Mutating a minibinder against the DOG1 domain of TGA10

The starting design is a helical minibinder of 71 residues that lies against a mostly helical site on the DOG1 domain of the Arabidopsis thaliana transcription factor TGA10.

Target sequence: AAVFDMEYARWLEEQQRLLNELRVATQEHLSENELRMFVDTCLAHYDHLINLKAMVAKTDVFHLISGAWKTPAERCFLWMGGFRPSEIIKVIVNQIEPLTEQQIVGICGLQQSTQEAEEALSQGLEALNQSLSDSIVSDSLPPASAPLPPHLSNFMSHMSLALNKLSALEGFVLQADNLRHQTIHRLNQLLTTRQEARCLLAVAEYFHRLQALSSLWLAR

Starting design: GDDDDEDEEELYGYLEELYELFKDQSLSIQRTAMRMLRDYSPRFARDFLKYYGEKDGDDENVKELEKEFLN

The two are predicted to dock like this:
Amino acid sequence: AAVFDMEYARWLEEQQRLLNELRVATQEHLSENELRMFVDTCLAHYDHLINLKAMVAKTDVFHLISGAWKTPAERCFLWMGGFRPSEIIKVIVNQIEPLTEQQIVGICGLQQSTQEAEEALSQGLEALNQSLSDSIVSDSLPPASAPLPPHLSNFMSHMSLALNKLSALEGFVLQADNLRHQTIHRLNQLLTTRQEARCLLAVAEYFHRLQALSSLWLAR
Amino acid sequence: GDDDDEDEEELYGYLEELYELFKDQSLSIQRTAMRMLRDYSPRFARDFLKYYGEKDGDDENVKELEKEFLN
Repeated sequence: AAVFDMEYARWLEEQQRLLNELRVATQEHLSENELRMFVDTCLAHYDHLINLKAMVAKTDVFHLISGAWKTPAERCFLWMGGFRPSEIIKVIVNQIEPLTEQQIVGICGLQQSTQEAEEALSQGLEALNQSLSDSIVSDSLPPASAPLPPHLSNFMSHMSLALNKLSALEGFVLQADNLRHQTIHRLNQLLTTRQEARCLLAVAEYFHRLQALSSLWLAR
Repeated sequence: GDDDDEDEEELYGYLEELYELFKDQSLSIQRTAMRMLRDYSPRFARDFLKYYGEKDGDDENVKELEKEFLN
């Protein structure tokens, strides 16, 4: 947990540096190939974050889910260890205009399919939570005067069921990050290089404003 | 006697079963499982962790569990 928080802080610092370079590059008269280099660097940096999160999911998945590594305002919008990618598309779409009719159709399709995938993951997690709740109710503790705890074989059965459910939870968190990864890359395939640059800057501005809300809350 | 030998065989059977449940799980899940096991029986948890260490002593997960649950 502490190691991840340090690595995430370093990731944020490098992201700010890369985004500043991208911002300057968009204001200059660079060729598409020159701008592409800056865009690809920023995208590779997001891939690094996903790799960091995959590593921590295998060591401390609850740290990701809790959002302790995020500001309070960011935690209000947390979904399975991050933000919903379909909501990010909605927030930034006005920042990447003009769009061709083909781009509009593609982005709408991506937003819709991403939202459907998000709902499928959410329904899976809800079913898992219901299964865990049902297990707790079914395993009512005996009264204080009851006989000694159940045989070791009963404990082993409960352990096996609990581990399977925890493994499913870990799987849902990893699948959510995979969806985030796929969504950003599919979106970029639909956009020109200049639109991609504006998209990355718009996402960064959205999160910067969200983080600023946390500062207002803490100053109270 | 003979009853002691049967208890040891039964114990190893459960330790082997726990090993099979643990060996392919992430450290996150193994930590949770160790906490459940410790809450059930601190002695059995220590016996299992020794067993796991003898089986896969070089495993990074085992080293982390030993650090957390034997100290």

All structures and binding outcomes here come from computation, not from measurement. The binder's first two helices cover a largely nonpolar target surface running from Leu152 to Leu166, while the start of its second helix hydrogen-bonds to the target backbone around Lys58. Each round mutates the baseline, the best design so far. Mutated residues are always the binder's, and the partners they touch are the target's.

Round 1. Loop residue Ser26 rests on target Lys58 and hydrogen-bonds to Glu170; binder Asp39 and Glu66 make no lasting contact. Is S26T with D39N and E66M predicted to be beneficial, detrimental or neutral?

Result: Neutral, so the baseline stays. Thr26 keeps the hydrogen bond and also packs against Glu170. Its retained hydroxyl probably makes the exchange easy.

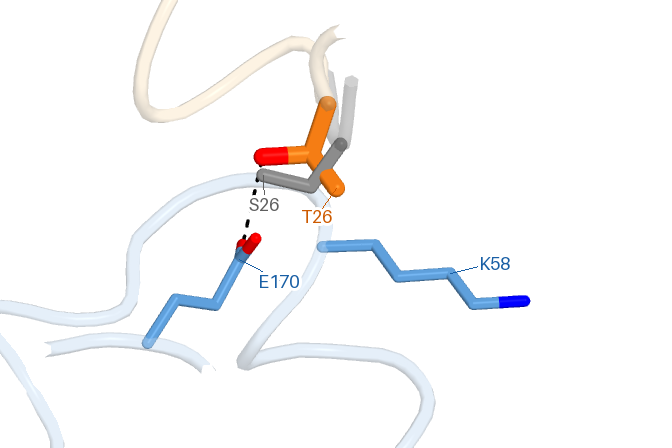
S26T is shown with the old side chain gray, the new one orange, and target Lys58 and Glu170 blue. The close-ups each come from a single predicted structure, whose polar contacts are dashed; the description keeps to bonds found in a majority of the models.

Round 2. Loop residue Gln25 only grazes target Ser167, and binder Asp47 is off the interface. Is predicted binding enhanced by Q25R with D47R?

Result: Yes, slightly, and both are kept. Arg25 lies against target Leu163 and hydrogen-bonds to its backbone, as well as to Asn164 and Ser167. Arginine's reach and hydrogen-bond donors plausibly explain the gain, though its effect is not isolated.

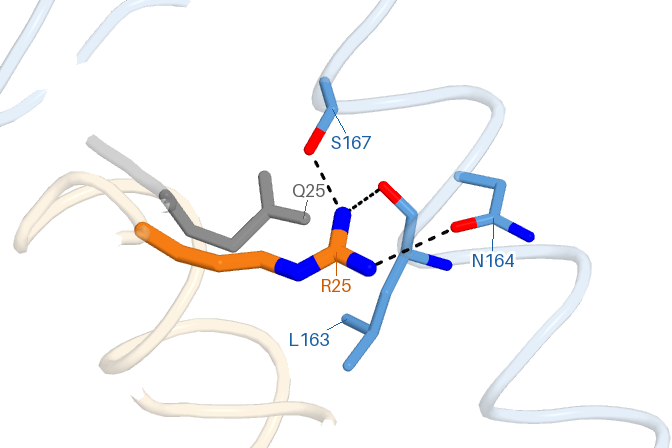
Q25R is shown beside target Leu163, Asn164 and Ser167.

Round 3. Leu21 in helix 1 touches target Ser160, Ser26 meets Lys58 and Glu170, and Leu37 in helix 2 touches Phe155. Do L21M, S26T and L37V improve or worsen predicted binding?

Result: They improve it slightly and join the baseline. Met21 spreads across target Met156, Met159, Ser160 and Leu163, while Thr26 and Val37 keep their partners. Flexible methionine may fit this nonpolar patch better.

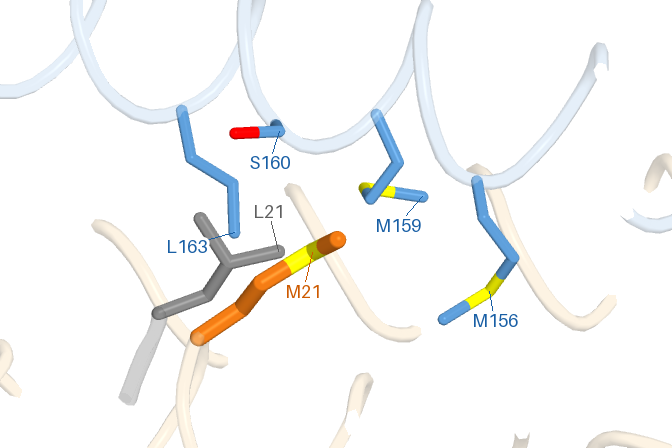
L21M is shown among target Met156, Met159, Ser160 and Leu163.

Round 4. Tyr14 covers target Leu152, Ser153 and Met156, Arg25 bonds around Asn164, Ser28 bonds to the backbone of Lys58 and Val61, and Thr32 touches Leu166. Do Y14L, R25A, S28H and T32L make a stronger predicted binder?

Result: No, a far weaker one, and they are dropped. No reliable bound arrangement emerges, so new contacts cannot be read. Lost hydrogen bonds and crowding by histidine are possible causes.

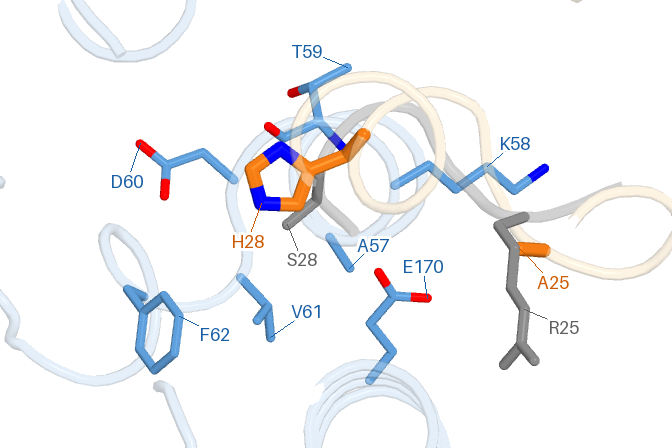
S28H and R25A are shown with target Ala57 through Phe62 and Glu170.

Round 5. Arg25 bonds around target Asn164, Thr26 to Glu170, and Arg31 to the backbone of Thr59; binder Gly53 has no steady partner. Would R25E, T26S, R31K and G53R be expected to make the design bind less well?

Result: Yes, less well, so the baseline holds. Ser26 still bonds to Glu170, but Glu25 and Lys31 only brush the target. Losing the arginines' hydrogen bonds is the likely cost.

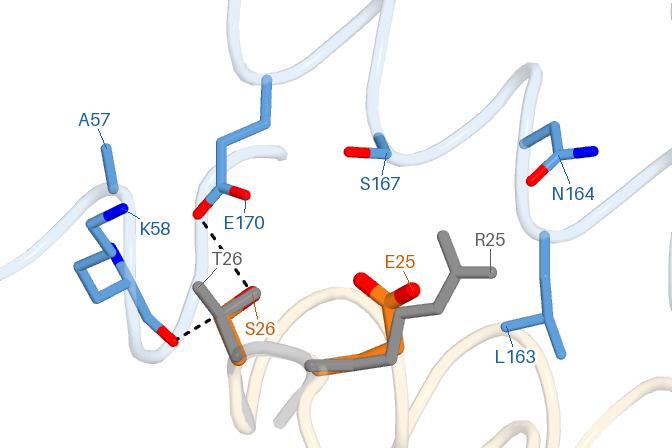
T26S and R25E are shown near target Lys58, Leu163, Ser167 and Glu170.

Round 6. Met36 in helix 2 lies on target Met159 and Ala162, and Arg25 bonds to Leu163, Asn164 and Ser167. What is the predicted effect of R25Q with M36Y on complex formation?

Result: Essentially none, and neither is kept. Gln25 gives up the hydrogen bonds, while Tyr36 reaches target Ile136 and Met159. New packing, including binder Phe22 on target Leu163, may offset the loss.

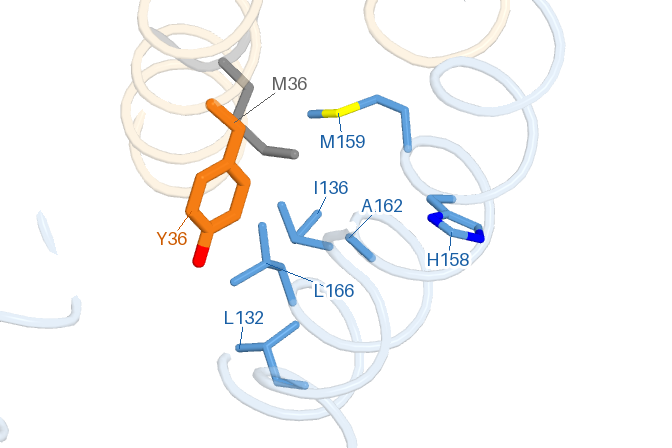
M36Y is shown near target Ile136, Met159 and Ala162.

Round 7. Ile29 in helix 2 now touches target Leu166 and Glu170; binder Tyr12 and Gly53 lie outside the interface. Which label fits the prediction for Y12R, I29V and G53Y: beneficial, detrimental or neutral?

Result: Slightly beneficial, and all carry forward. Val29 sits on target Leu166 and Ser167, and binder Leu18, Phe22 and Thr32 gain nonpolar contacts. The smaller valine may let the helices settle closer.

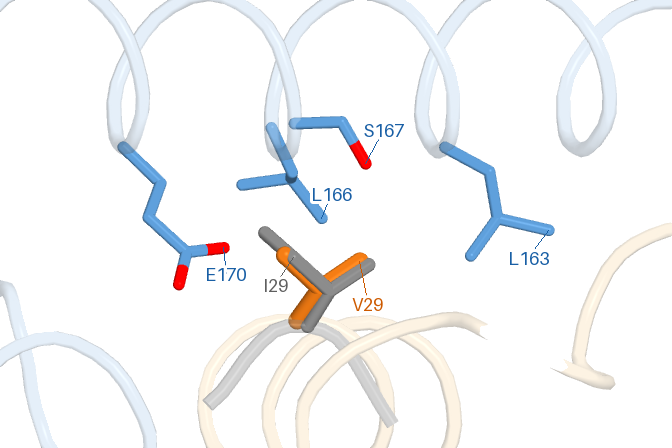
I29V is shown with target Leu163, Leu166, Ser167 and Glu170.

Round 8. Thr32 touches target Phe62 and Leu166, Met36 touches Met159 and Ala162, Asp7 grazes Leu148, and binder Glu54 has no steady partner. Is modelled binding enhanced by D7E, T32G, M36I and E54K?

Result: Yes, enhanced, giving a new baseline. Ile36 packs against target Phe155 and Met159, Gly32 makes little contact, and Glu7 and Lys54 make none that lasts. Binder Ser28 gains hydrogen bonds to the target backbone at Thr59 and Asp60. Less bulk along helix 2 perhaps improves its seating, though no single mutation can be credited.

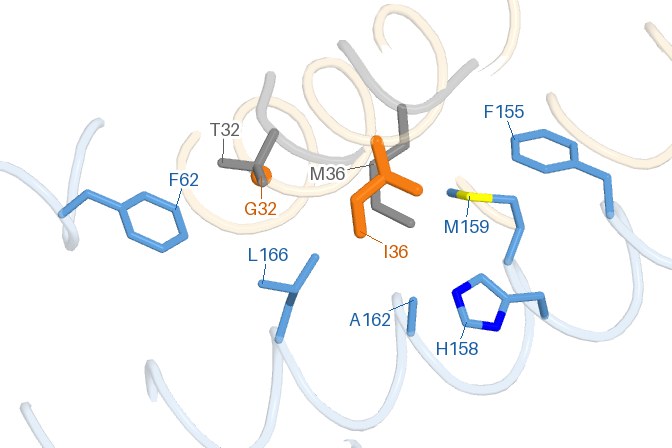
M36I and T32G are shown with target Phe62, Phe155, Met159 and Leu166.

Round 9. Leu18 in helix 1 rests on target Met156 and Met159, and Ile36 on Phe155 and Met159. Do L18Y and I36Y improve or worsen computed binding?

Result: They worsen it and are discarded. Tyr18 adds target Leu163, but Tyr36 hardly engages, and binder Met21 loses target Met156 and Met159. The large rings seem to disturb neighbouring packing.

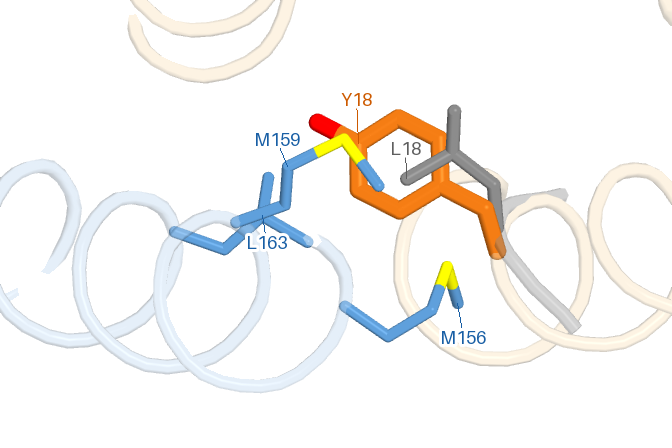
L18Y is shown beside target Met156, Met159 and Leu163.

Round 10. Met21 spans the target patch from Met156 to Leu163, Leu27 touches Thr59 and pairs backbones with Lys58, and Ile36 touches Phe155 and Met159. Is the M21I, L27W and I36L variant predicted to bind more strongly?

Result: No, far more weakly, so the baseline stands. Ile21 loses target Met156 and Met159, and Leu36 loses Phe155. Trp27 keeps its contacts and bonds to the target's Thr59 backbone, which binder Arg31 releases. Thinner nonpolar packing probably contributes.

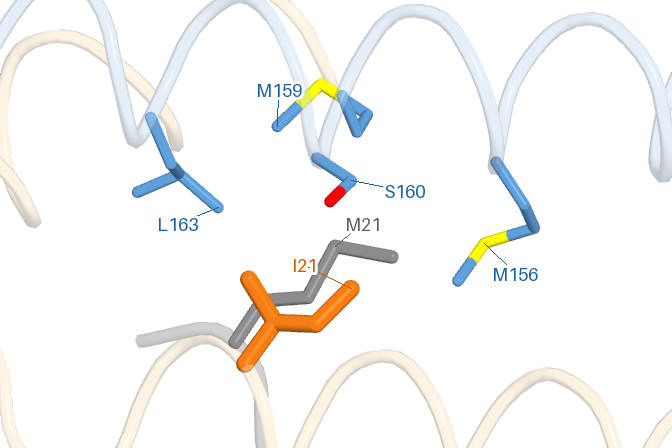
M21I is shown among target Met156, Met159, Ser160 and Leu163.

Round 11. Met21 covers the same patch, Gly32 skims target Phe62 and Leu166, and binder Tyr52 is off the interface. Would the M21L, G32T and Y52W variant be expected to bind less well?

Result: Yes, less well, and it is set aside. Leu21 misses target Met156. Thr32 packs against Phe62 and Leu166, yet binder Ser28 loses hydrogen bonds to target Ala57 and Thr59. Threonine may prop the helix away from that backbone.

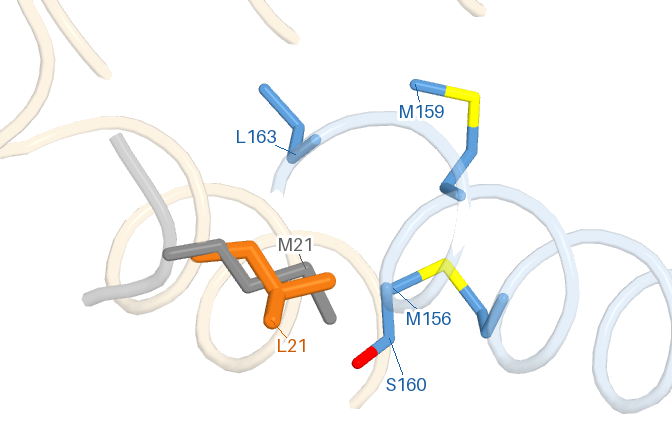
M21L is shown with target Met156, Met159, Ser160 and Leu163.

Round 12. Binder Asp2 and Glu7 in helix 1 and Glu66 in helix 4 have no steady partners. How are D2E, E7D and E66I predicted to affect complex formation?

Result: They leave it about the same and are not adopted. The replacements also stay off the target, which probably explains why.

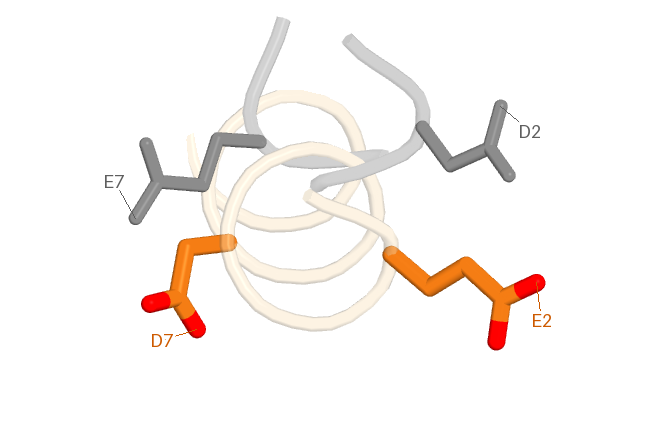
E7D and D2E are shown with no target residue close enough to draw.

Round 13. Val37 touches target Phe155 and Met159; binder Tyr53 and Val62 lie outside the interface. Are V37A, Y53A and V62I together predicted to be beneficial, detrimental or neutral?

Result: Neutral, leaving the baseline unchanged. Ala37 scarcely reaches its partners, but binder Ala33 picks up target Met159 and binder Val29 picks up Leu163, perhaps compensating.

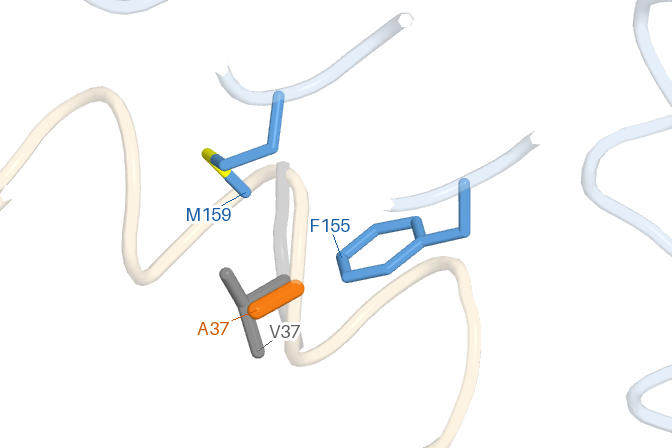
V37A is shown beside target Phe155 and Met159.

Round 14. Arg25 hydrogen-bonds to target Leu163, Asn164 and Ser167, while binder Tyr52 has no steady partner. Is predicted binding enhanced by R25F with Y52W?

Result: No, it is essentially unaltered, and neither is kept. Phe25 lies against Leu163 and Ser167, suggesting that ring packing can stand in for hydrogen bonds here.

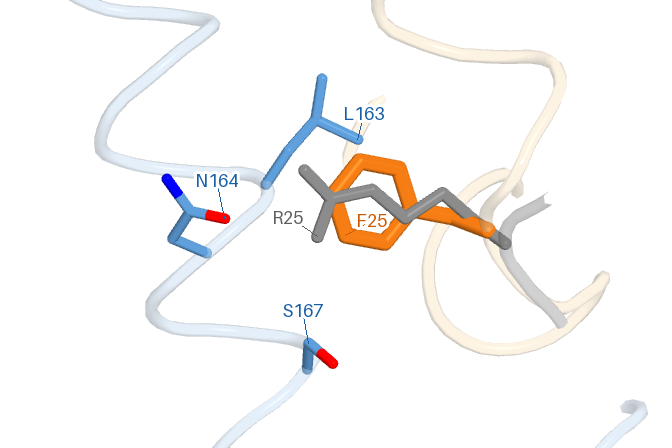
R25F is shown with target Leu163, Asn164 and Ser167.

Round 15. Leu18 touches target Met156 and Met159, and Phe44 in helix 3 touches Leu152. Do L18F and F44I improve or worsen modelled binding?

Result: They worsen it and are dropped. Ile44 meets target Leu148 instead, and Phe18 adds Leu163. Binder Met21 loses the target methionines, as it does with Tyr18, so a ring at position 18 may crowd it.

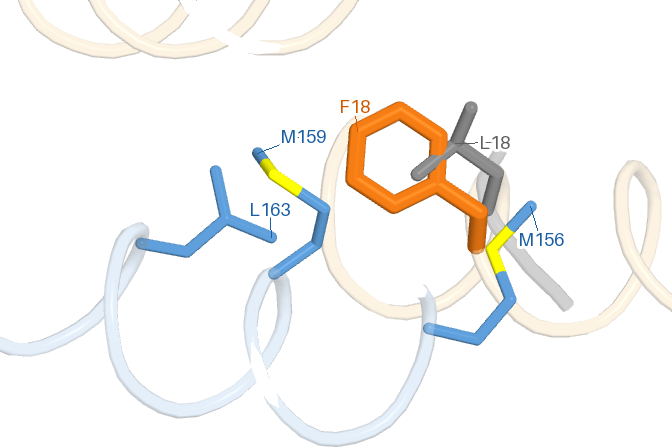
L18F is shown beside target Met156, Met159 and Leu163.

Round 16. Along helix 2, Ala33 touches target Leu163, Arg35 grazes Asp60 and Phe62, and Val37 touches Phe155 and Met159. Do A33M, R35L and V37L give a stronger predicted binder?

Result: No, a weaker one, so the baseline remains. Met33 adds Met159, Leu37 keeps only Phe155, and Leu35 has no steady partner. Binder Arg25 loses its bonds to target Asn164 and Ser167, possibly because added bulk shifts the loop.

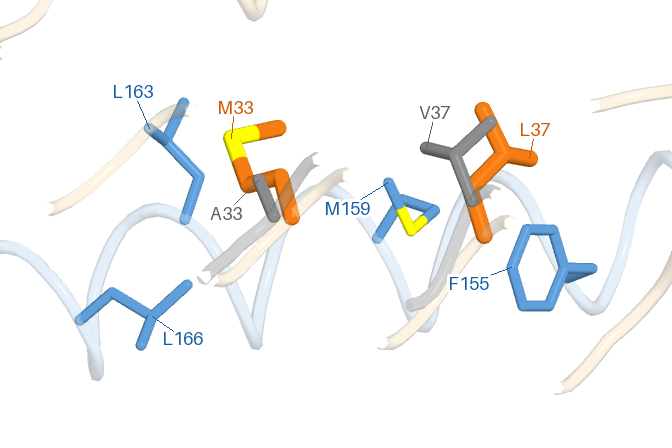
A33M and V37L are shown with target Phe155, Met159, Leu163 and Leu166.

Round 17. Glu7 is off the interface, Arg25 bonds around target Asn164, Gly32 skims Phe62 and Leu166, and Ile36 touches Phe155 and Met159. Is the E7D, R25K, G32T and I36M variant expected to bind less well?

Result: Yes, less well, and it is not kept. Asp7 reaches target Leu148, Lys25 only packs against Leu163, and Met36 trades Phe155 for Ile136 and Ala162. Thr32 regains its packing while binder Ser28 again loses bonds to the target backbone. The lost hydrogen bonds may outweigh the added contact.

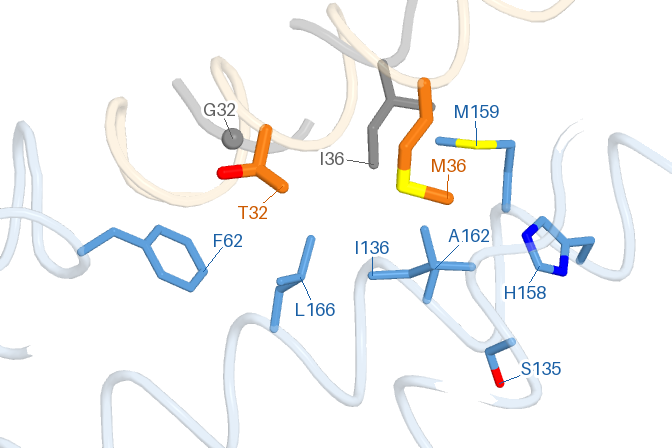
I36M and G32T are shown near target Phe62, Ile136, Met159, Ala162 and Leu166.

Round 18. Met21 spans target Met156, Met159, Ser160 and Leu163; Tyr40 touches Leu152 and Phe155 and bonds to the Pro150 backbone. What do M21I and Y40M do to predicted complex formation?

Result: They leave it about the same, and the baseline stays. Met40 rests on target Phe155 and His158. Ile21 keeps methionine's partners, unlike in round 10, so its fit apparently depends on the accompanying mutations.

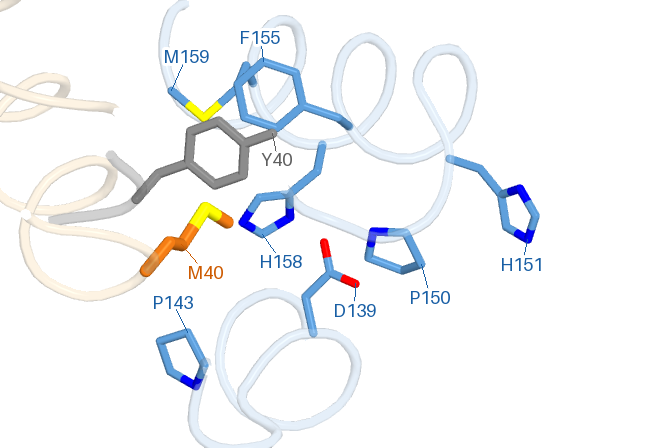
Y40M is shown near target Pro150, Phe155 and His158.

Round 19. Glu17 touches target Met156, Met21 covers its patch, Ser28 bonds along the target backbone from Ala57 to Val61, and Gly32 skims Phe62 and Leu166. Are E17M, M21F, S28W and G32M predicted to be beneficial, detrimental or neutral?

Result: Strongly detrimental, and all are discarded. The binder finds no dependable placement. Tryptophan probably cannot fit where serine nestles, although the other mutations may share the blame.

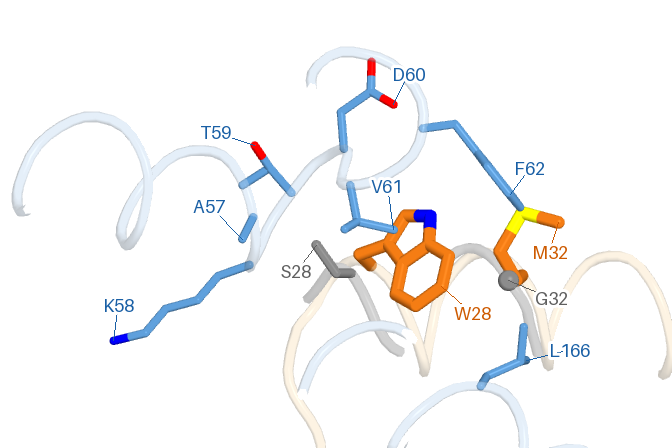
S28W and G32M are shown with target Ala57 through Phe62 and Leu166.

The best design overall comes from round 8 and is predicted to bind far better than the start, with a confidently modelled interface. It carries D7E, Y12R, L21M, Q25R, S26T, I29V, T32G, M36I, L37V, D47R, G53Y and E54K.

Final design: GDDDDEEEEELRGYLEELYEMFKDRTLSVQRGAMRIVRDYSPRFARRFLKYYYKKDGDDENVKELEKEFLN

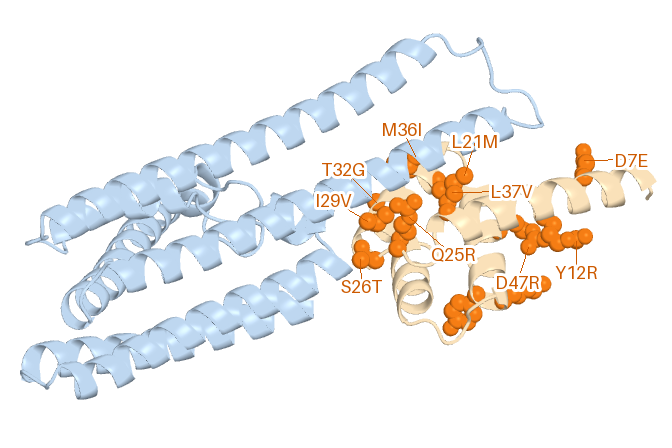
The final complex is shown with the target pale blue, the binder pale orange, and side chains that differ from the start as orange spheres.

Against the target's nonpolar helix, the predictions favor moderately sized, nonpolar binder side chains: Leu18, Met21, Val29, Ile36 and Val37, with alanine tolerated at 37. The binder's aromatic Tyr14, Tyr40 and Phe44 cover the end near target Leu152.

They also favor a close polar fit, with binder Leu27, Ser28 and Arg31 bonding to the target backbone around Lys58, a hydroxyl at position 26 for target Glu170, and small residues at 32 and 33. Position 25 suits arginine or phenylalanine. Because mutations come in groups, the cautions are inferences: avoid rings at 18, bulk at 28, 32 and 33, and changes that give up hydrogen bonds to the target backbone from Ala57 to Val61.